# Reading a nanobody interface with an Actinomycetes secreted protein

The target, a secreted protein from Actinomycetes: MTVFAALGTAVASTAAPALADGDNSIKVTGVGPENVGVDYTCASNAGVVAIKALAGAPDADRPSASGAQSPVTCDGSPQSDVVVLTGAKLAKGQQVQVRVALVTGDDTVVSGYANVYTLG

The starting binder, a nanobody: EVQLVESGGGLVQPGGSLRLSCAASGFTFSNYEMGWFRQAPGQEREFVAAIFTWEGYADYSDSAEGRFTISRDNAKNTVYLQMNSLKPEDTGVYFCARINILGFRGRPDVWGQGTQVTVSS

Numbering is sequential along each chain and follows no antibody scheme. All structures and effects on binding described here are computed by a model, not measured in a laboratory.

The site spans target strands carrying R99 and G112 to V116, plus a loop from A57 to P63. Binder E33, in CDR1, forms a salt bridge with target R99, which also hydrogen-bonds to the CDR3 backbone. Binder F52 and Y57, in CDR2, rest against target V116, while F104, in CDR3, lies between the target's strands and loop.

Each mutant is made from, and compared with, the current lead, initially the starting binder.

## CDR3 and its neighbouring loops

What happens when I101Y/G103K enlarges two CDR3 residues?

Prediction: The pair is predicted to weaken binding. Both original residues hydrogen-bond to target R99 through their backbones, and I101 touches target G112 and Y113. The mutant cannot be placed reliably, and neither swap can be blamed alone.

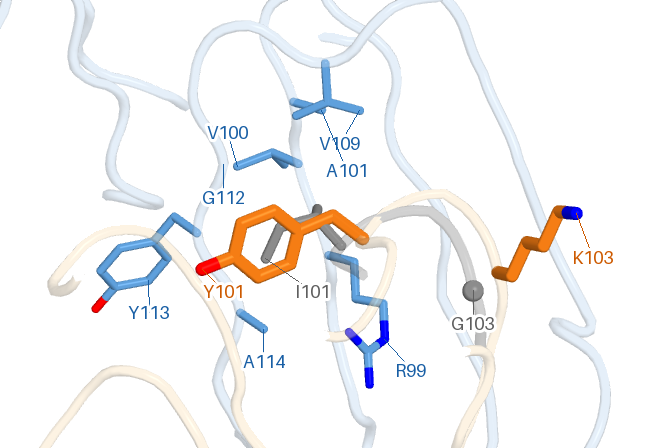
I101Y/G103K near target R99, G112 and Y113, with old side chains gray, new ones orange and target residues blue. In every panel, a dashed line is a polar contact in that particular model; the text follows the consensus of the predictions, so the two can differ.

How does E33V/L102I/G103D fare?

Prediction: Predicted binding is weaker. Valine cannot reproduce E33's salt bridge to target R99, and isoleucine reshapes a side chain that meets target A101 and V109. Either could matter, but the new pose is too uncertain to tell.

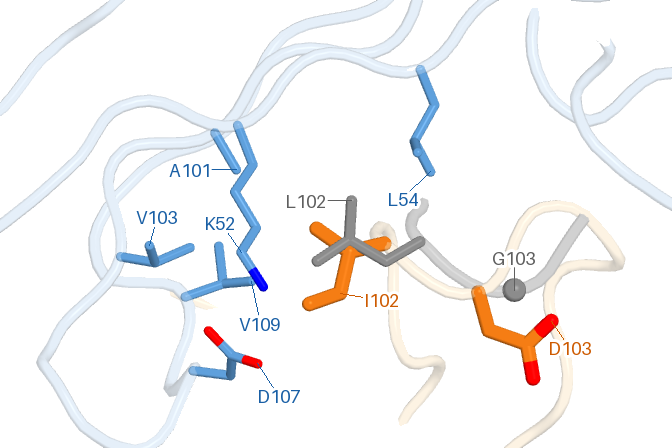
L102I/G103D with target L54, A101 and V109.

What if T53S/W54R/G103K alters CDR2 and CDR3 together?

Prediction: This is a better predicted binder and becomes the current lead. Neither S53 nor R54 touches the target steadily, and K103 keeps the backbone bond to target R99. Binder I101 gains target V109, while binder N31, D59 and N100 each lose a contact. These changes do not explain the gain.

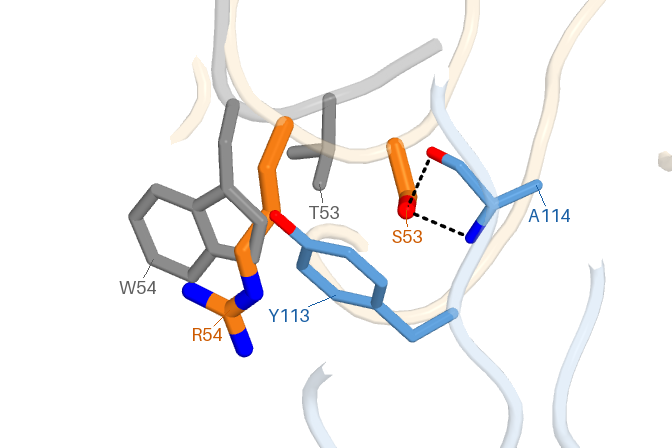
T53S/W54R near target Y113 and A114, with the old binder overlaid on the new pose.

What does N31L/I101Q do across CDR1 and CDR3?

Prediction: The mutant is expected to be a far weaker binder, and no dependable pose emerges. N31 only grazes target S111, whereas I101 nestles against target R99, V109 and G112 to A114. Polar glutamine may suit that largely nonpolar patch poorly, though its effect is not isolated.

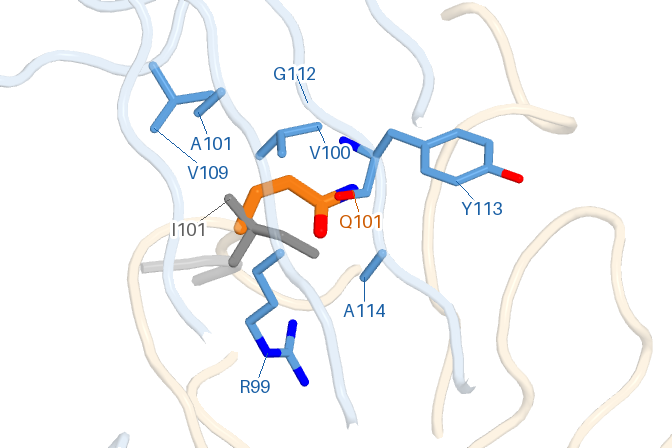
I101Q among target R99, V109 and Y113.

Does adding a hydroxyl with F104Y matter?

Prediction: Predicted binding is about the same, so F104 stays. Tyrosine hydrogen-bonds to the backbone of target G56 but gives up packing against target A55, A60 and Q97. The changes may offset each other.

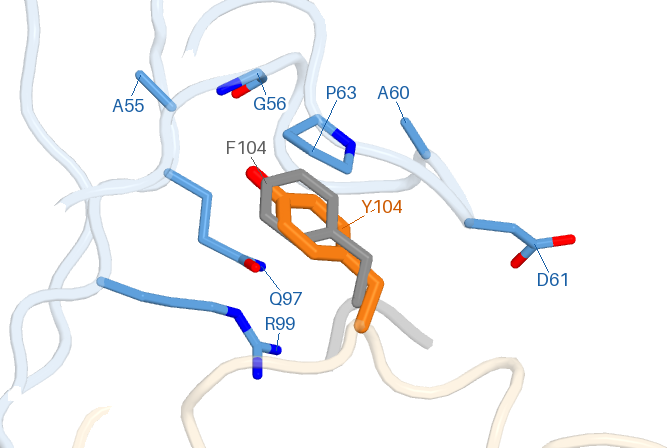
F104Y beside target G56, P63 and R99.

What follows from reversing a CDR3 charge with K103D?

Prediction: The modelled interface improves, and the swap is kept. D103 loses the backbone bond and merely brushes target R99. The binder shifts: I101 leaves target V109, while N31 meets target Y113 and bonds to the backbones of G112 and A114. Removing a positive charge near R99 may be what helps.

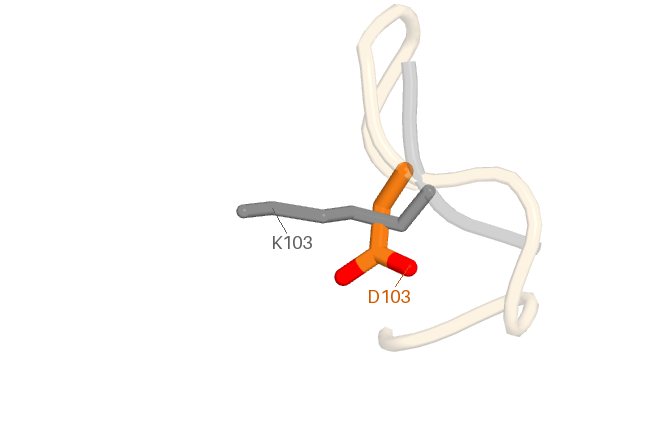
K103D, with the old binder overlaid on the new pose.

## Charged and aromatic contacts

How does F27W/E33L/R54K compare?

Prediction: It is a poorer predicted binder. L33 touches target A114 in place of the salt bridge to R99, K54 loses the hold that R54 now has on target N115, and position 27 remains out of contact. The shifted pose adds CDR3 contacts but strips binder N31 of its links to target G112 to A114. The losses plausibly outweigh the gains.

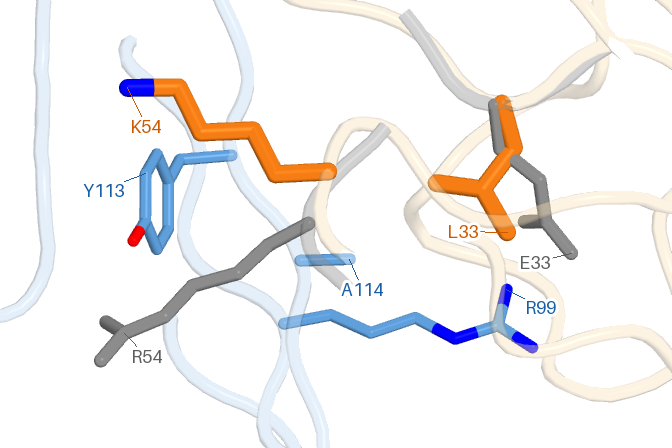
E33L/R54K near target R99, Y113 and A114, with the old binder overlaid on the new pose.

What about R105K, which keeps a positive charge in CDR3?

Prediction: The modelled interface is essentially unchanged, and R105 stays. Both side chains lie against target D61, suggesting that either long, basic residue suits this acidic neighbour.

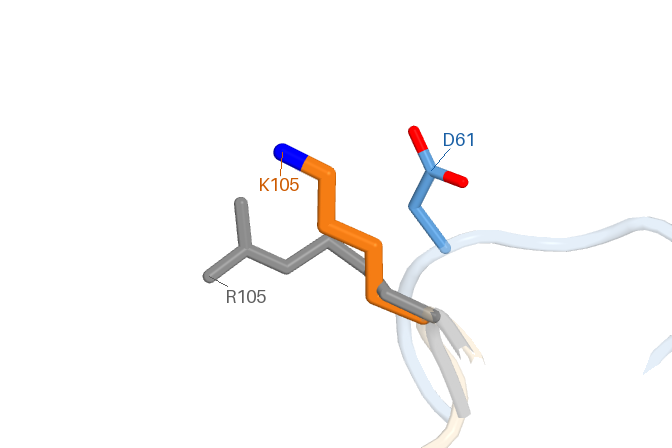
R105K beside target D61.

What results when N31D/F52T/F104L changes all three loops?

Prediction: Predicted binding is far weaker, with no trustworthy pose. In the current lead, N31 bonds to the target backbone, F52 covers target Q97 and A114 to V116, and F104 fits against the target loop. Smaller replacements for both rings probably sacrifice packing, although the new charge at position 31 could contribute.

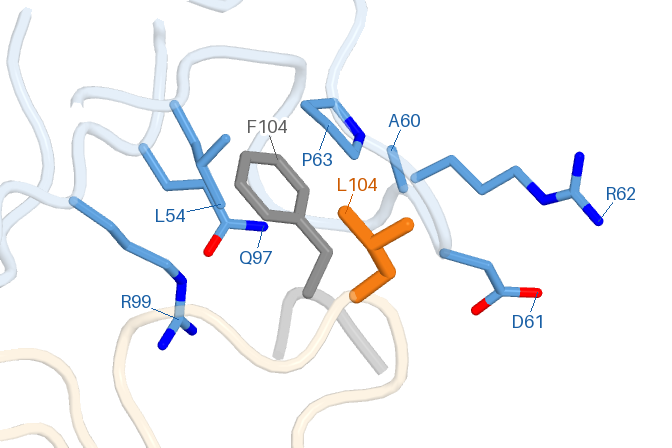
F104L among target L54, P63 and R99, with the mutant overlaid on the earlier pose.

## CDR1 and CDR2 along the target strand

What does removing a CDR2 side chain with R54G do?

Prediction: The swap is predicted to weaken binding. R54 leans on target N115 and shares a backbone hydrogen bond with it. In the shifted mutant, G54 and S53 bond to the backbone of target A114, while binder N31 loses its bonds to target G112 and A114, and binder Y57 leaves target P58. A side chain here may help keep the loops aligned.

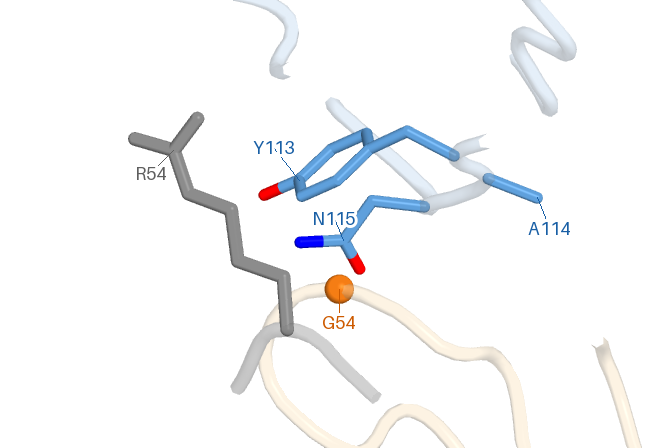
R54G near target A114 and N115, with the old binder overlaid on the new pose.

How does the shorter polar side chain of N31S behave?

Prediction: The modelled interface deteriorates. N31 bonds to the backbones of target I26, G112 and A114 and touches Y113. S31 instead bonds to the backbone of target V110 in a shifted pose. Asparagine's longer amide seems to support a network that serine cannot.

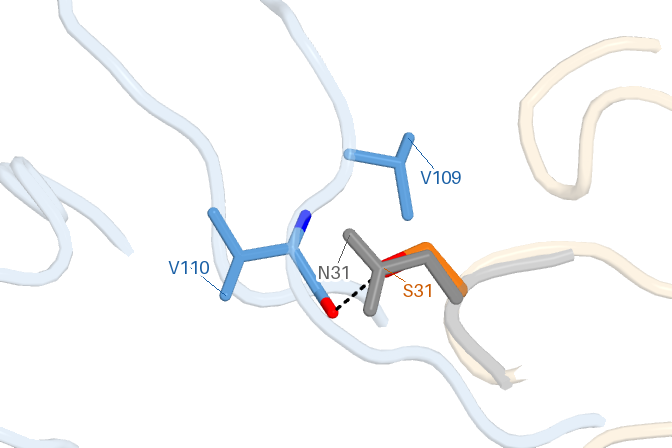
N31S near target V109 and V110, with the old binder overlaid on the new pose.

What comes of G26N/R54L?

Prediction: This mutant is expected to be a stronger binder, and both swaps carry forward. Position 26 makes no lasting contact before or after. Binder L54 preserves the contacts with target N115 and reaches Y117, while binder S53 gains a backbone bond to N115. Leucine against an aromatic ring is a plausible cause, though it is not tested alone.

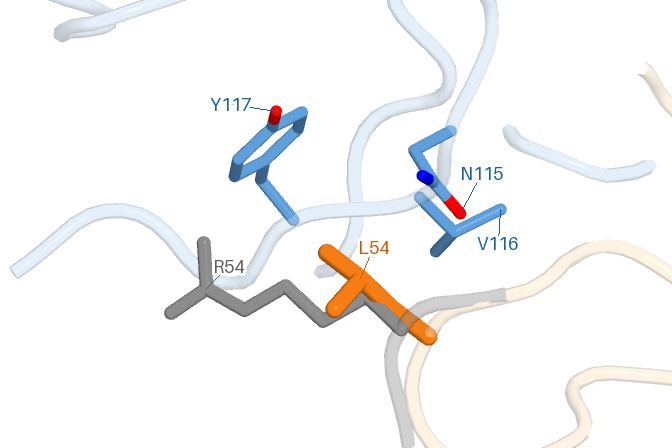
R54L beside target N115, V116 and Y117.

## CDR2 and CDR3 around the target loop and R99

How does Y57R/F104Y affect the fit?

Prediction: Predicted binding is weaker. R57 hydrogen-bonds to target Q95 and keeps V116 but loses P58. Y104 bonds to the backbones of target G56 and A57 but stops packing against R99. Since F104Y alone is neutral in an earlier lead, suspicion falls on losing the ring at position 57.

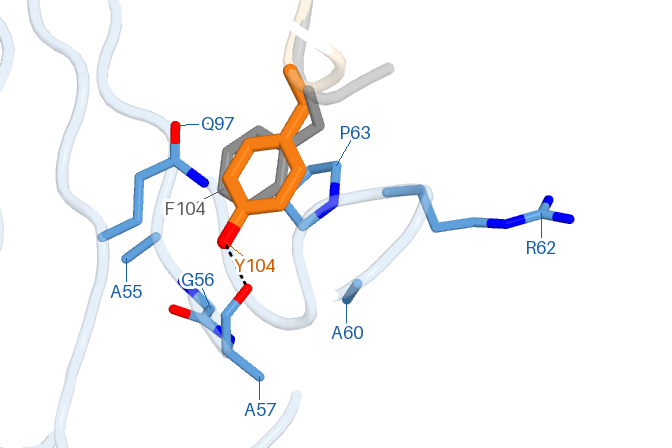
F104Y with target G56, A57 and Q97.

What if N26G/D103G restores two starting glycines?

Prediction: Predicted binding is much the same, and the current lead stands. Position 26 still has no steady partner. G103 regains the backbone bond to target R99, while binder N31 loses target I26 and binder R105 loses target D61. Neither N26 nor D103 appears essential.

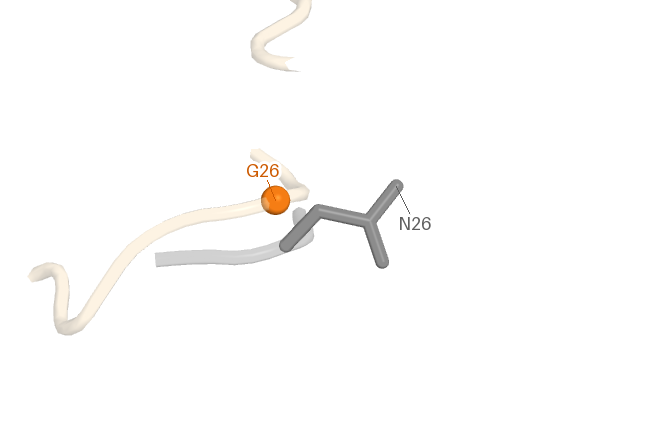
N26G in the binder's CDR1.

How does CDR2 respond to F52G/E55N/Y57R?

Prediction: The result is a far poorer predicted binder. F52 and Y57 together cover target P58, Q95, Q97 and A114 to V116. Their replacements hold none of these, and position 55 lacks stable contact either way. The pose moves, costing binder N31 and S53 hydrogen bonds. Lost aromatic packing is the likely reason.

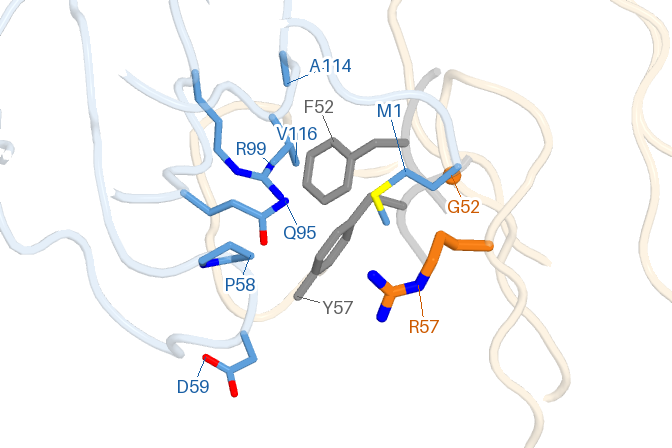
F52G/Y57R with target P58, Q95, A114 and V116.

What does an added CDR3 charge, N100E, bring?

Prediction: The swap is predicted to strengthen binding and is kept. Both N100 in the current lead and E100 make a backbone bond to target R99, so their contacts do not explain the gain. Longer-range attraction to the arginine is one possibility.

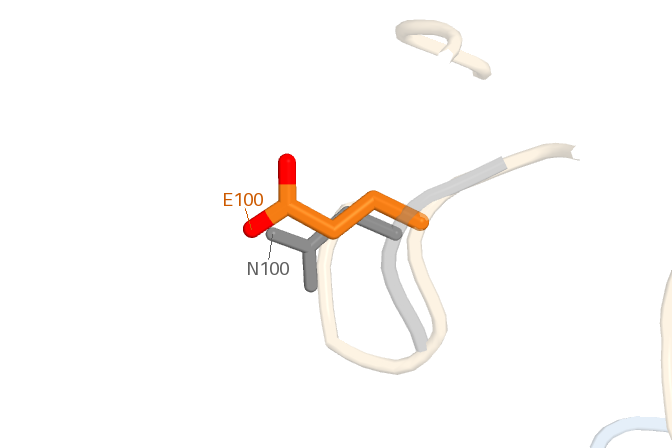
N100E in the binder's CDR3.

## The whole interface

The best design carries G26N/T53S/W54L/N100E/G103D. Its modelled interface is confident, and it is expected to be a far stronger binder than the start.

Its sequence: EVQLVESGGGLVQPGGSLRLSCAASNFTFSNYEMGWFRQAPGQEREFVAAIFSLEGYADYSDSAEGRFTISRDNAKNTVYLQMNSLKPEDTGVYFCARIEILDFRGRPDVWGQGTQVTVSS

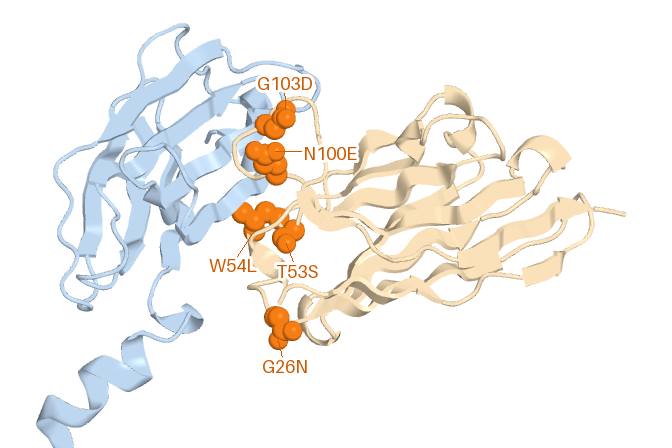
The final complex, with the target pale blue, the binder pale orange and side chains that differ from the start as orange spheres.

Around target R99, the predictions favor a salt bridge from binder E33, glutamate at position 100, and nonpolar packing nearby from I101 and L102. Against the target loop, they favor an aromatic ring at binder position 104 and accept arginine or lysine at 105.

Along the target strand from G112 to T118, they favor the amide of binder N31, aromatic rings at 52 and 57, and leucine at 54. In the final model, binder E55 also reaches target Y117 and T118.

The predictions disfavor serine at binder position 31 and glycine at 54. Combined swaps also argue, less directly, against removing the charge at 33, putting tyrosine or glutamine at 101, or giving up the rings at 52, 57 and 104.